# Binding a strand edge and its neighbouring loops on PCu(A)C

An exposed β-strand poses a double chemical problem. Its backbone needs hydrogen-bond partners in register, while the surrounding mix of charged and greasy side chains needs a complementary surface. This site on the bacterial copper chaperone PCu(A)C combines such a strand with proline-rich loops. All structures and outcomes here are computational predictions, and none has been checked by experiment.

Target sequence: MRCSPLHLATALLALGLPALAPAAGMADSVAIEDAHVRQMPPAAPNTAAFLTVINTATTPIRLTGARSAVANTVELHDHIQDGDILRMRRIDGVDIPAGSRAALAPGGKHVMLIGLKQPLKGGTQVQLTLQFADGSEYALSAPVTPIRPAVMPGMKH

Starting minibinder, 66 residues: EEPIEILEADDDSITFRKIKKLSYEEAKKIAEEIKEKLKKEGYKNAALAAHLIFEAYAIYKYGLKQ

The binder's second strand pairs with the target through backbone hydrogen bonds to target Asp84, Leu86, Met88 and Arg90. Its first helix meets the target loop around Pro41 and Ala43, and its second helix lies across target Asn46, Met88 and Met112.

Each mutant is made from, and compared with, the parent, meaning the best design so far. Changes carry forward only when a mutant ranks higher. Residues belong to the binder unless identified as the target's.

## The paired strand and the middle of the second helix

The first mutant changes Asp12 to Tyr, in the loop leading into the paired strand. Asp12 makes a backbone hydrogen bond and a salt bridge with target Arg90. The ranking stays about the same. Tyrosine keeps the backbone bond and lies against the arginine, so packing may compensate for the lost charge pair. The binder also shifts, and Glu55 loses its salt bridge to target Arg38.

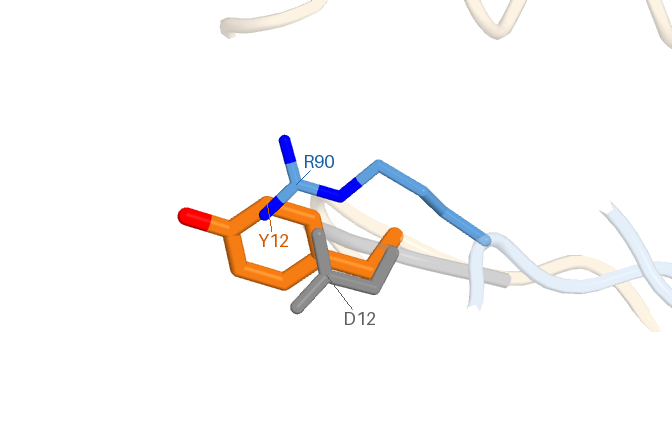
Asp12 to Tyr beside target Arg90, with the old side chain gray, the new one orange and the target blue. Each close-up shows one of several predicted models, with close polar atoms joined by dashes; the description keeps to bonds found in a majority of the models.

The next mutant combines Thr15 to Tyr, Tyr24 to Trp, His51 to Gly and Gly63 to Tyr. Thr15 rests on target Arg87, Tyr24 meets target Pro41 and Pro42, and His51 touches target Asn46, Thr47, Met88 and Met112; Gly63 has no stable contact. It ranks lower. The binder can no longer be placed reliably on the target. Glycine may leave a cavity and weaken the helix, but any of the larger side chains could also interfere.

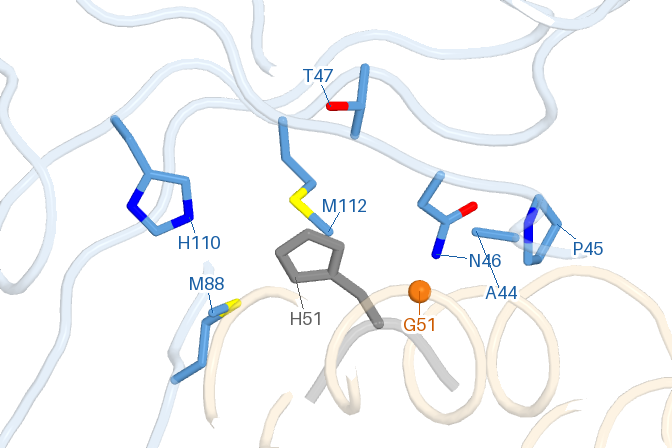
His51 to Gly, with target residues including Asn46, Thr47, Met88 and Met112.

Ile14 to Val comes with His51 to Gln, altering the same histidine and a strand residue whose backbone bonds to target Met88. Computed binding is essentially unchanged. Valine preserves the strand pairing, while glutamine, in a shifted pose, hydrogen-bonds to target His77 and touches target Met88. Another polar side chain can apparently stand in for the histidine ring.

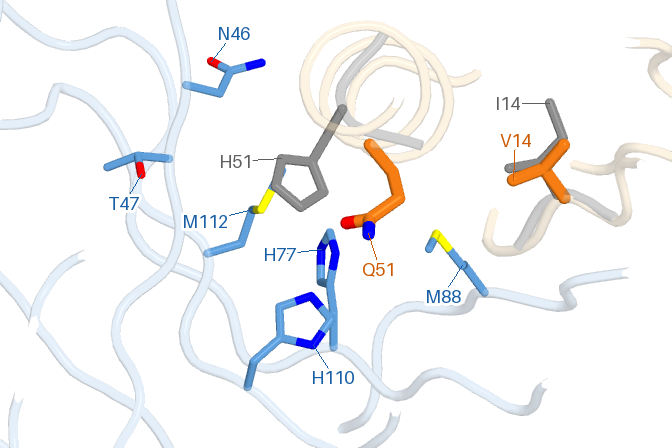
His51 to Gln and Ile14 to Val, with target Asn46, His77, Met88 and Met112.

Ile14 to Val appears again, now with Lys18 to Ile, Ser23 to Thr and Lys65 to Asn. Lys18 bonds through its backbone to target Asp84, and the loop residues Ser23 and Lys65 have no regular partner. This mutant ranks higher and becomes the parent. Both strand positions keep their backbone bonds, Ile18 adds packing against target Leu86, and Asn65 hydrogen-bonds to target Gln81. Isoleucine suits both a strand and a leucine neighbour, which may help, although its effect is not isolated.

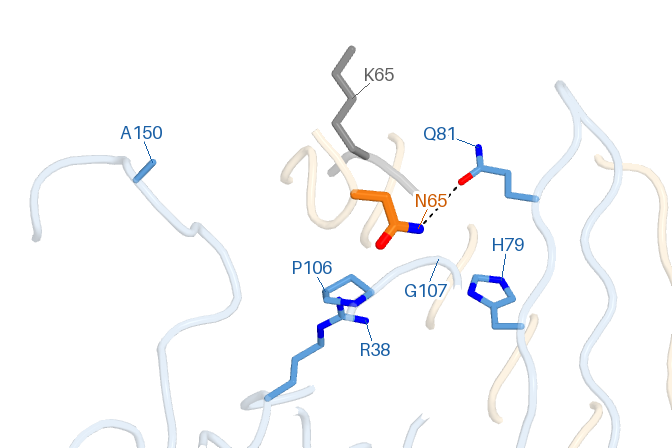
Lys65 to Asn, with target residues including Arg38, His79 and Gln81.

In the new parent, His51 touches target Asn46, Thr47 and Met112. Changing His51 to Thr leaves the ranking about level. Threonine hydrogen-bonds to target Asn46 and still reaches target Met112, so a polar contact may offset its smaller surface.

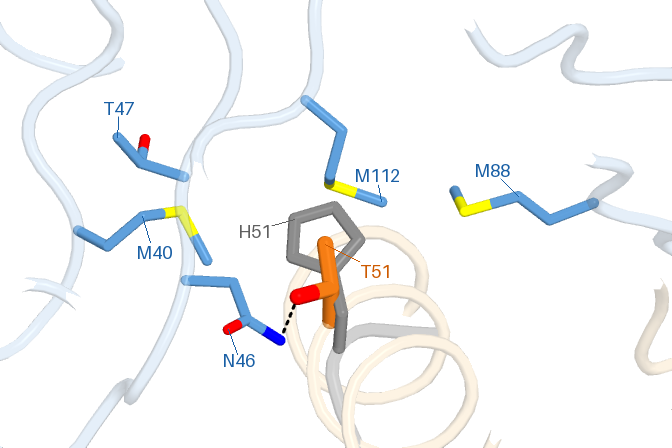
His51 to Thr among target Met40, Asn46, Thr47, Met88 and Met112.

Phe16 to Asp and Arg17 to Gln alter the paired strand, where the Phe16 backbone bonds to target Leu86 and Arg17 leans on target Ile85. Computed binding goes down. The binder adopts a different pose, with Asp16 against target Pro41 and Ala43 and Gln17 lacking a steady partner. Aspartate is charged and a poor strand former, so it plausibly unsettles the pairing. Even a backbone contact can depend on the side chain that supports it.

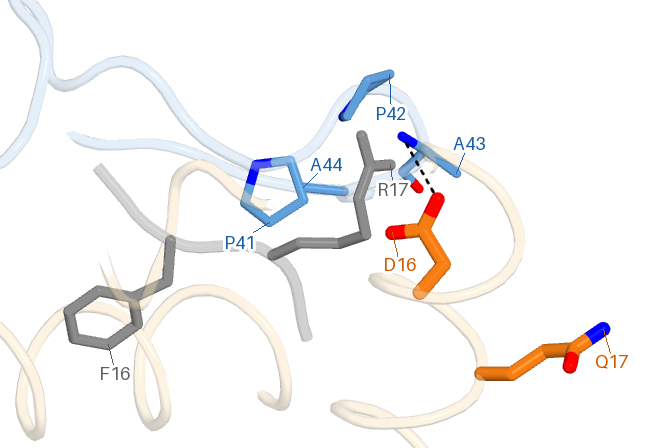
Phe16 to Asp and Arg17 to Gln, with the old binder laid onto the new pose near target Pro41, Pro42, Ala43 and Ala44.

## The second helix and the surface beneath it

Ala58 to Leu enlarges a helix residue that has no lasting contact with the target. Computed binding goes up, and the change is carried forward. Leucine reaches target Met40, Pro41 and Ile147, and Leu48 and Leu52 gain contacts further along the helix. The likely explanation is that leucine covers a nonpolar patch that alanine's methyl group cannot reach. Because this change stands alone, the gain can be assigned to it.

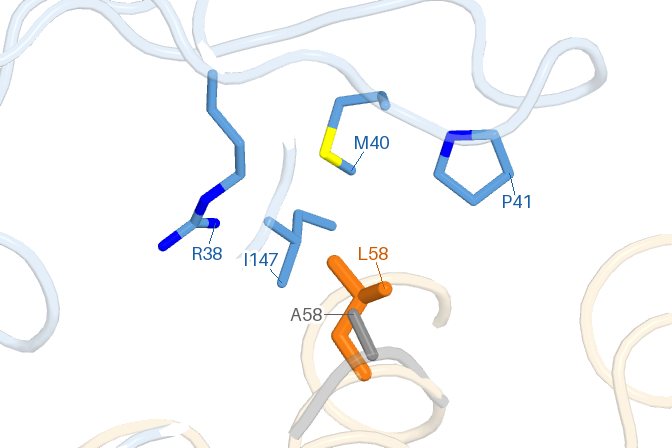
Ala58 to Leu, with target Arg38, Met40, Pro41 and Ile147.

Ala50 to Asn and Phe54 to Tyr face the same target loop. Ala50 only grazes target Pro45 and Asn46, while Phe54 lies on target Ala43 and Ala44. The pair ranks higher, and both changes join the parent. Asn50 settles against target Pro45, and Tyr54 spans target Met40 and Ala44; elsewhere, Thr15 gains a hydrogen bond to target Arg87. A closer fit to the loop is a reasonable inference, with the share of each change unknown.

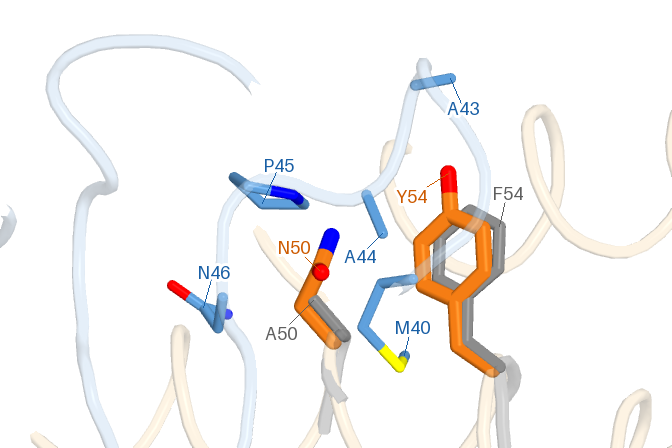
Phe54 to Tyr and Ala50 to Asn beside target Met40, Ala43, Ala44, Pro45 and Asn46.

Another mutant carries Phe16 to Trp, Leu52 to Met, Ile59 to Leu and Leu64 to Arg. Phe16, Leu52 and Ile59 all touch target Leu86, Leu52 also meets target Arg87 and Met88, and Leu64 brushes target Gln81. It ranks far lower. Trp16 and Met52 keep their partners, Leu59 loses target Leu86, and Arg64 hydrogen-bonds to target Gln81. These modest differences hardly explain so large a drop, though reshaping several neighbours of one leucine may spoil their fit.

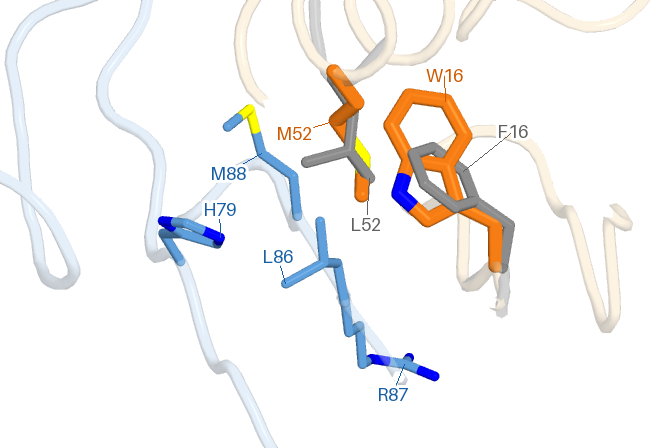
Leu52 to Met and Phe16 to Trp, with target His79, Leu86, Arg87 and Met88.

Leu48 to Ile moves the branch point of a side chain lying on target His77, Met88 and Arg89. The mutant ranks alongside the parent. Isoleucine loses the arginine but retains the histidine and methionine, which suggests that either hydrophobic shape supplies the useful packing.

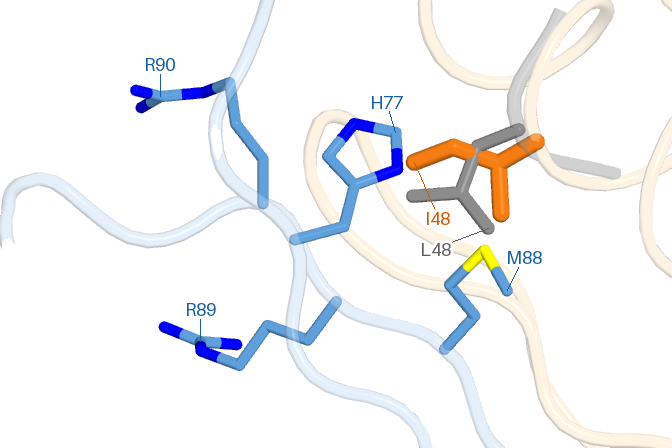
Leu48 to Ile near target His77, Met88, Arg89 and Arg90.

Leu48 to Ile is then combined with His51 to Gln, where the histidine now touches target Met40, Asn46, Thr47, Met88 and Met112. There is little difference in computed binding. Ile48 behaves as before, Gln51 keeps only target Met88 and Met112, and the Ala47 backbone loses its hydrogen bond to target Asn46. A residue with many neighbours, it seems, can still be replaceable.

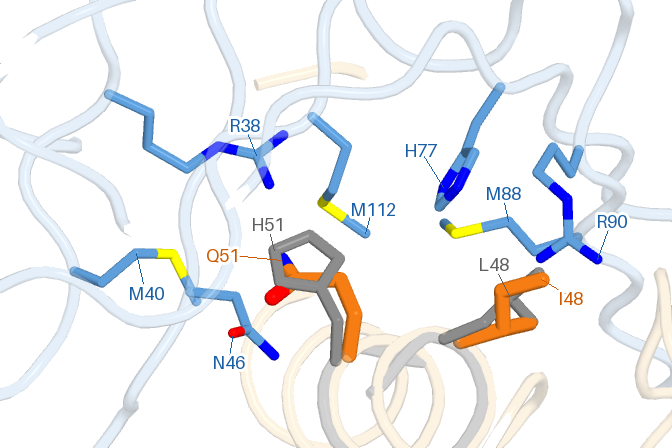
His51 to Gln and Leu48 to Ile, with target residues including Asn46, His77, Met88 and Met112.

Tyr54 to Leu puts an aliphatic side chain in place of the ring on target Met40 and Ala44. Computed binding goes down sharply. Leucine makes no sustained contact, and Tyr24 and Lys28 lose interactions with target Ala43. The broad, flat ring probably provides reach that leucine lacks and helps seat the loop against both helices. Hydrophobicity alone appears insufficient here.

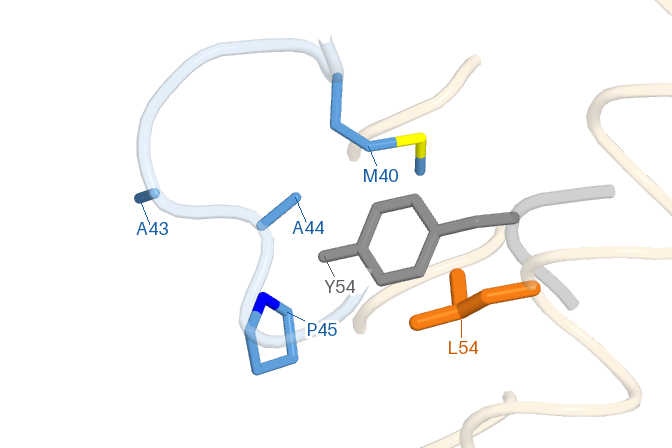
Tyr54 to Leu beside target Met40, Ala43, Ala44 and Pro45.

## The rim and the flanks of the paired strand

Leu64 to Pro affects the binder's tail, where leucine only skims target Gln81. The ranking hardly moves. Proline is just as loosely engaged, and Gln66 loses a hydrogen bond to the backbone of target Arg148, suggesting that neither position contributes much through these contacts.

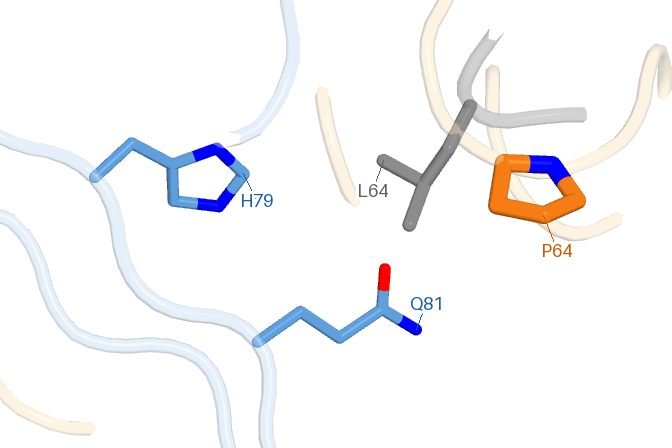
Leu64 to Pro near target His79 and Gln81.

Ala46 to Pro falls at the start of the second helix, on a residue with no steady target partner. Computed binding stays about where it was. Proline also has no partner, while Asn45 gains a hydrogen bond to target Glu75 and Ala47 loses its bond to target Asn46. The first turn of a helix often accepts proline, which may explain the tolerance.

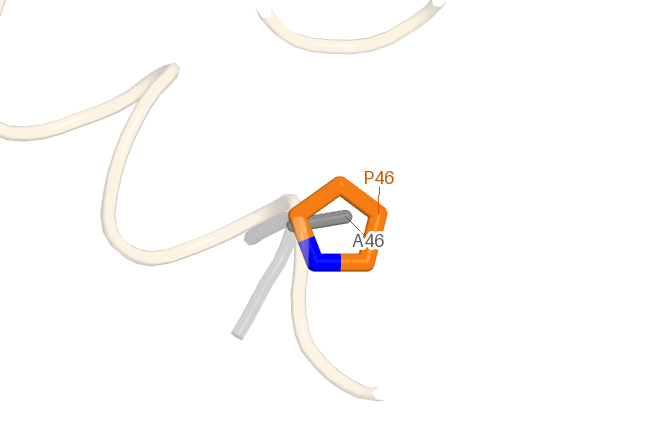
Ala46 to Pro, with no target residue close enough to be drawn.

Thr15 to Ser, Arg17 to Gln, Lys28 to Gln and Ala47 to Leu come together. Thr15 hydrogen-bonds to target Arg87, Arg17 forms a salt bridge with target Asp84, Lys28 rests on target Ala43, and Ala47 meets target Asn46 and Ile114. The combination ranks lower. Ser15 and Gln17 still touch the strand but lose the hydrogen bond and salt bridge. Gln28 scarcely reaches the loop, and Leu47 keeps only target Ile114. The polar losses may add up, despite new hydrogen bonds from Tyr24 and Asn50.

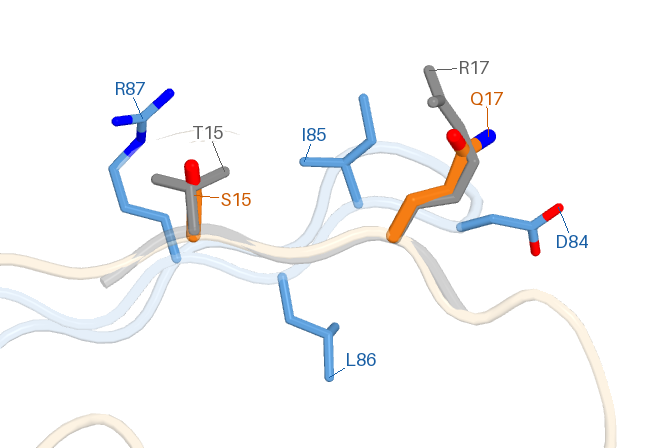
Thr15 to Ser and Arg17 to Gln along target Asp84, Ile85, Leu86 and Arg87.

Glu1 to Gln removes a charge from the binder's first residue, which does not engage the target. Mutant and parent rank about equally. Glutamine makes no contact either, so this charge probably matters little to the interface.

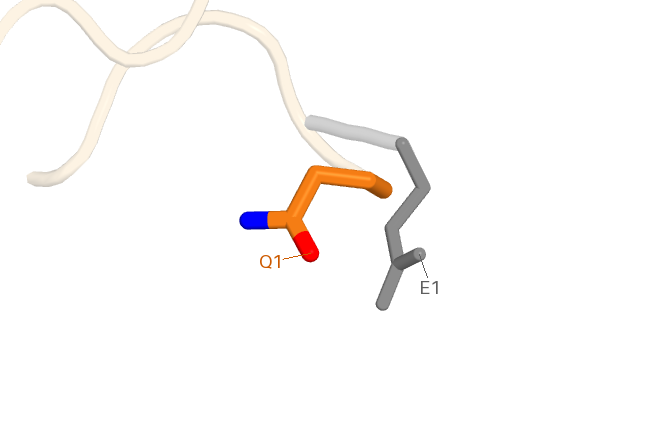
Glu1 to Gln, with no target residue near enough to appear.

Asn50 to Asp accompanies Leu52 to Phe. Asn50 sits against target Pro45, and Leu52 against target Leu86, Arg87 and Met88. The result is a large fall in computed binding. Asp50 hydrogen-bonds to target Asn46 and Phe52 keeps leucine's partners, while Ala47 and Leu48 lose some packing. The contacts offer no clear cause. The ring may crowd the strand, or the new charge may be costly to shield from water.

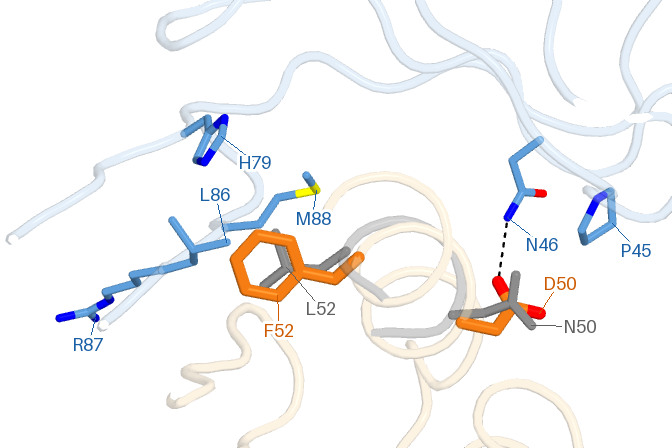
Leu52 to Phe and Asn50 to Asp, with target residues including Pro45, Asn46, Leu86 and Met88.

Ile59 to Ser makes a helix residue that touches target Leu86 smaller and polar. This mutant ranks lower. Serine loses that contact and only brushes target Gln81. Ile59 probably helps bury the target's leucine, a contact that leucine at position 59 also fails to keep in the earlier combination.

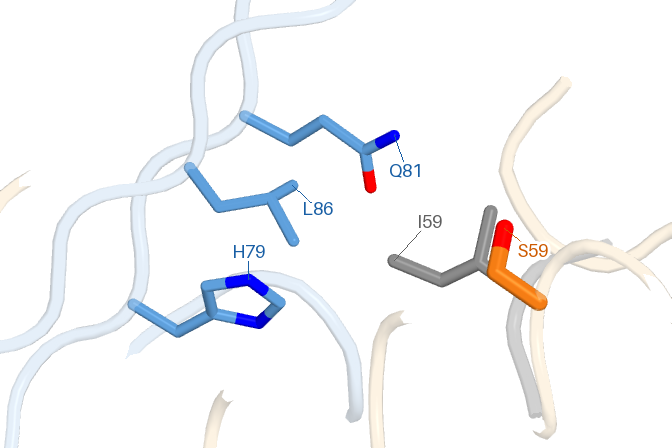
Ile59 to Ser, with target His79, Gln81 and Leu86.

## The whole interface

The best design overall is the parent formed by adding Ala50 to Asn and Phe54 to Tyr. It also carries Ile14 to Val, Lys18 to Ile, Ser23 to Thr, Ala58 to Leu and Lys65 to Asn. It ranks far higher than the start, and its interface is predicted with confidence.

Final sequence: EEPIEILEADDDSVTFRIIKKLTYEEAKKIAEEIKEKLKKEGYKNAALANHLIYEAYLIYKYGLNQ

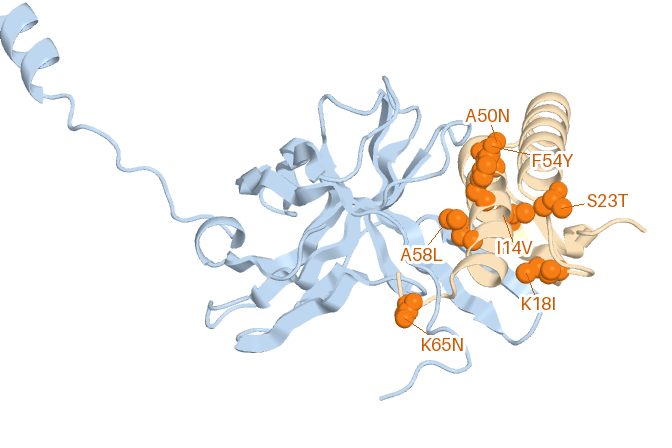
The final complex, with the target pale blue, the binder pale orange and side chains that differ from the start as orange spheres.

The predictions favor a binder that pairs its backbone with the target strand through positions 12, 14, 16 and 18, then surrounds target Leu86 with nonpolar side chains: Phe16, Ile18, Leu52 and Ile59. Thr15 and Arg17 offer polar partners to target Arg87 and Asp84, though their value is seen only in combined changes.

At the target loop beginning with Met40, the predictions favor an aromatic ring at position 54 and a hydrophobic side chain with leucine's reach at 58. Along with position 59, these have the clearest support from single changes. There is more freedom at 48, which accepts Leu or Ile, at 51, which accepts His, Gln or Thr, and at the peripheral positions 1, 46 and 64.

The changes to avoid, on these predictions, are leucine in place of the ring at 54 and a small polar residue at 59. Aspartate at 16 or 50, glycine at 51, and methionine or phenylalanine at 52 also warrant caution, although each appears only alongside other changes.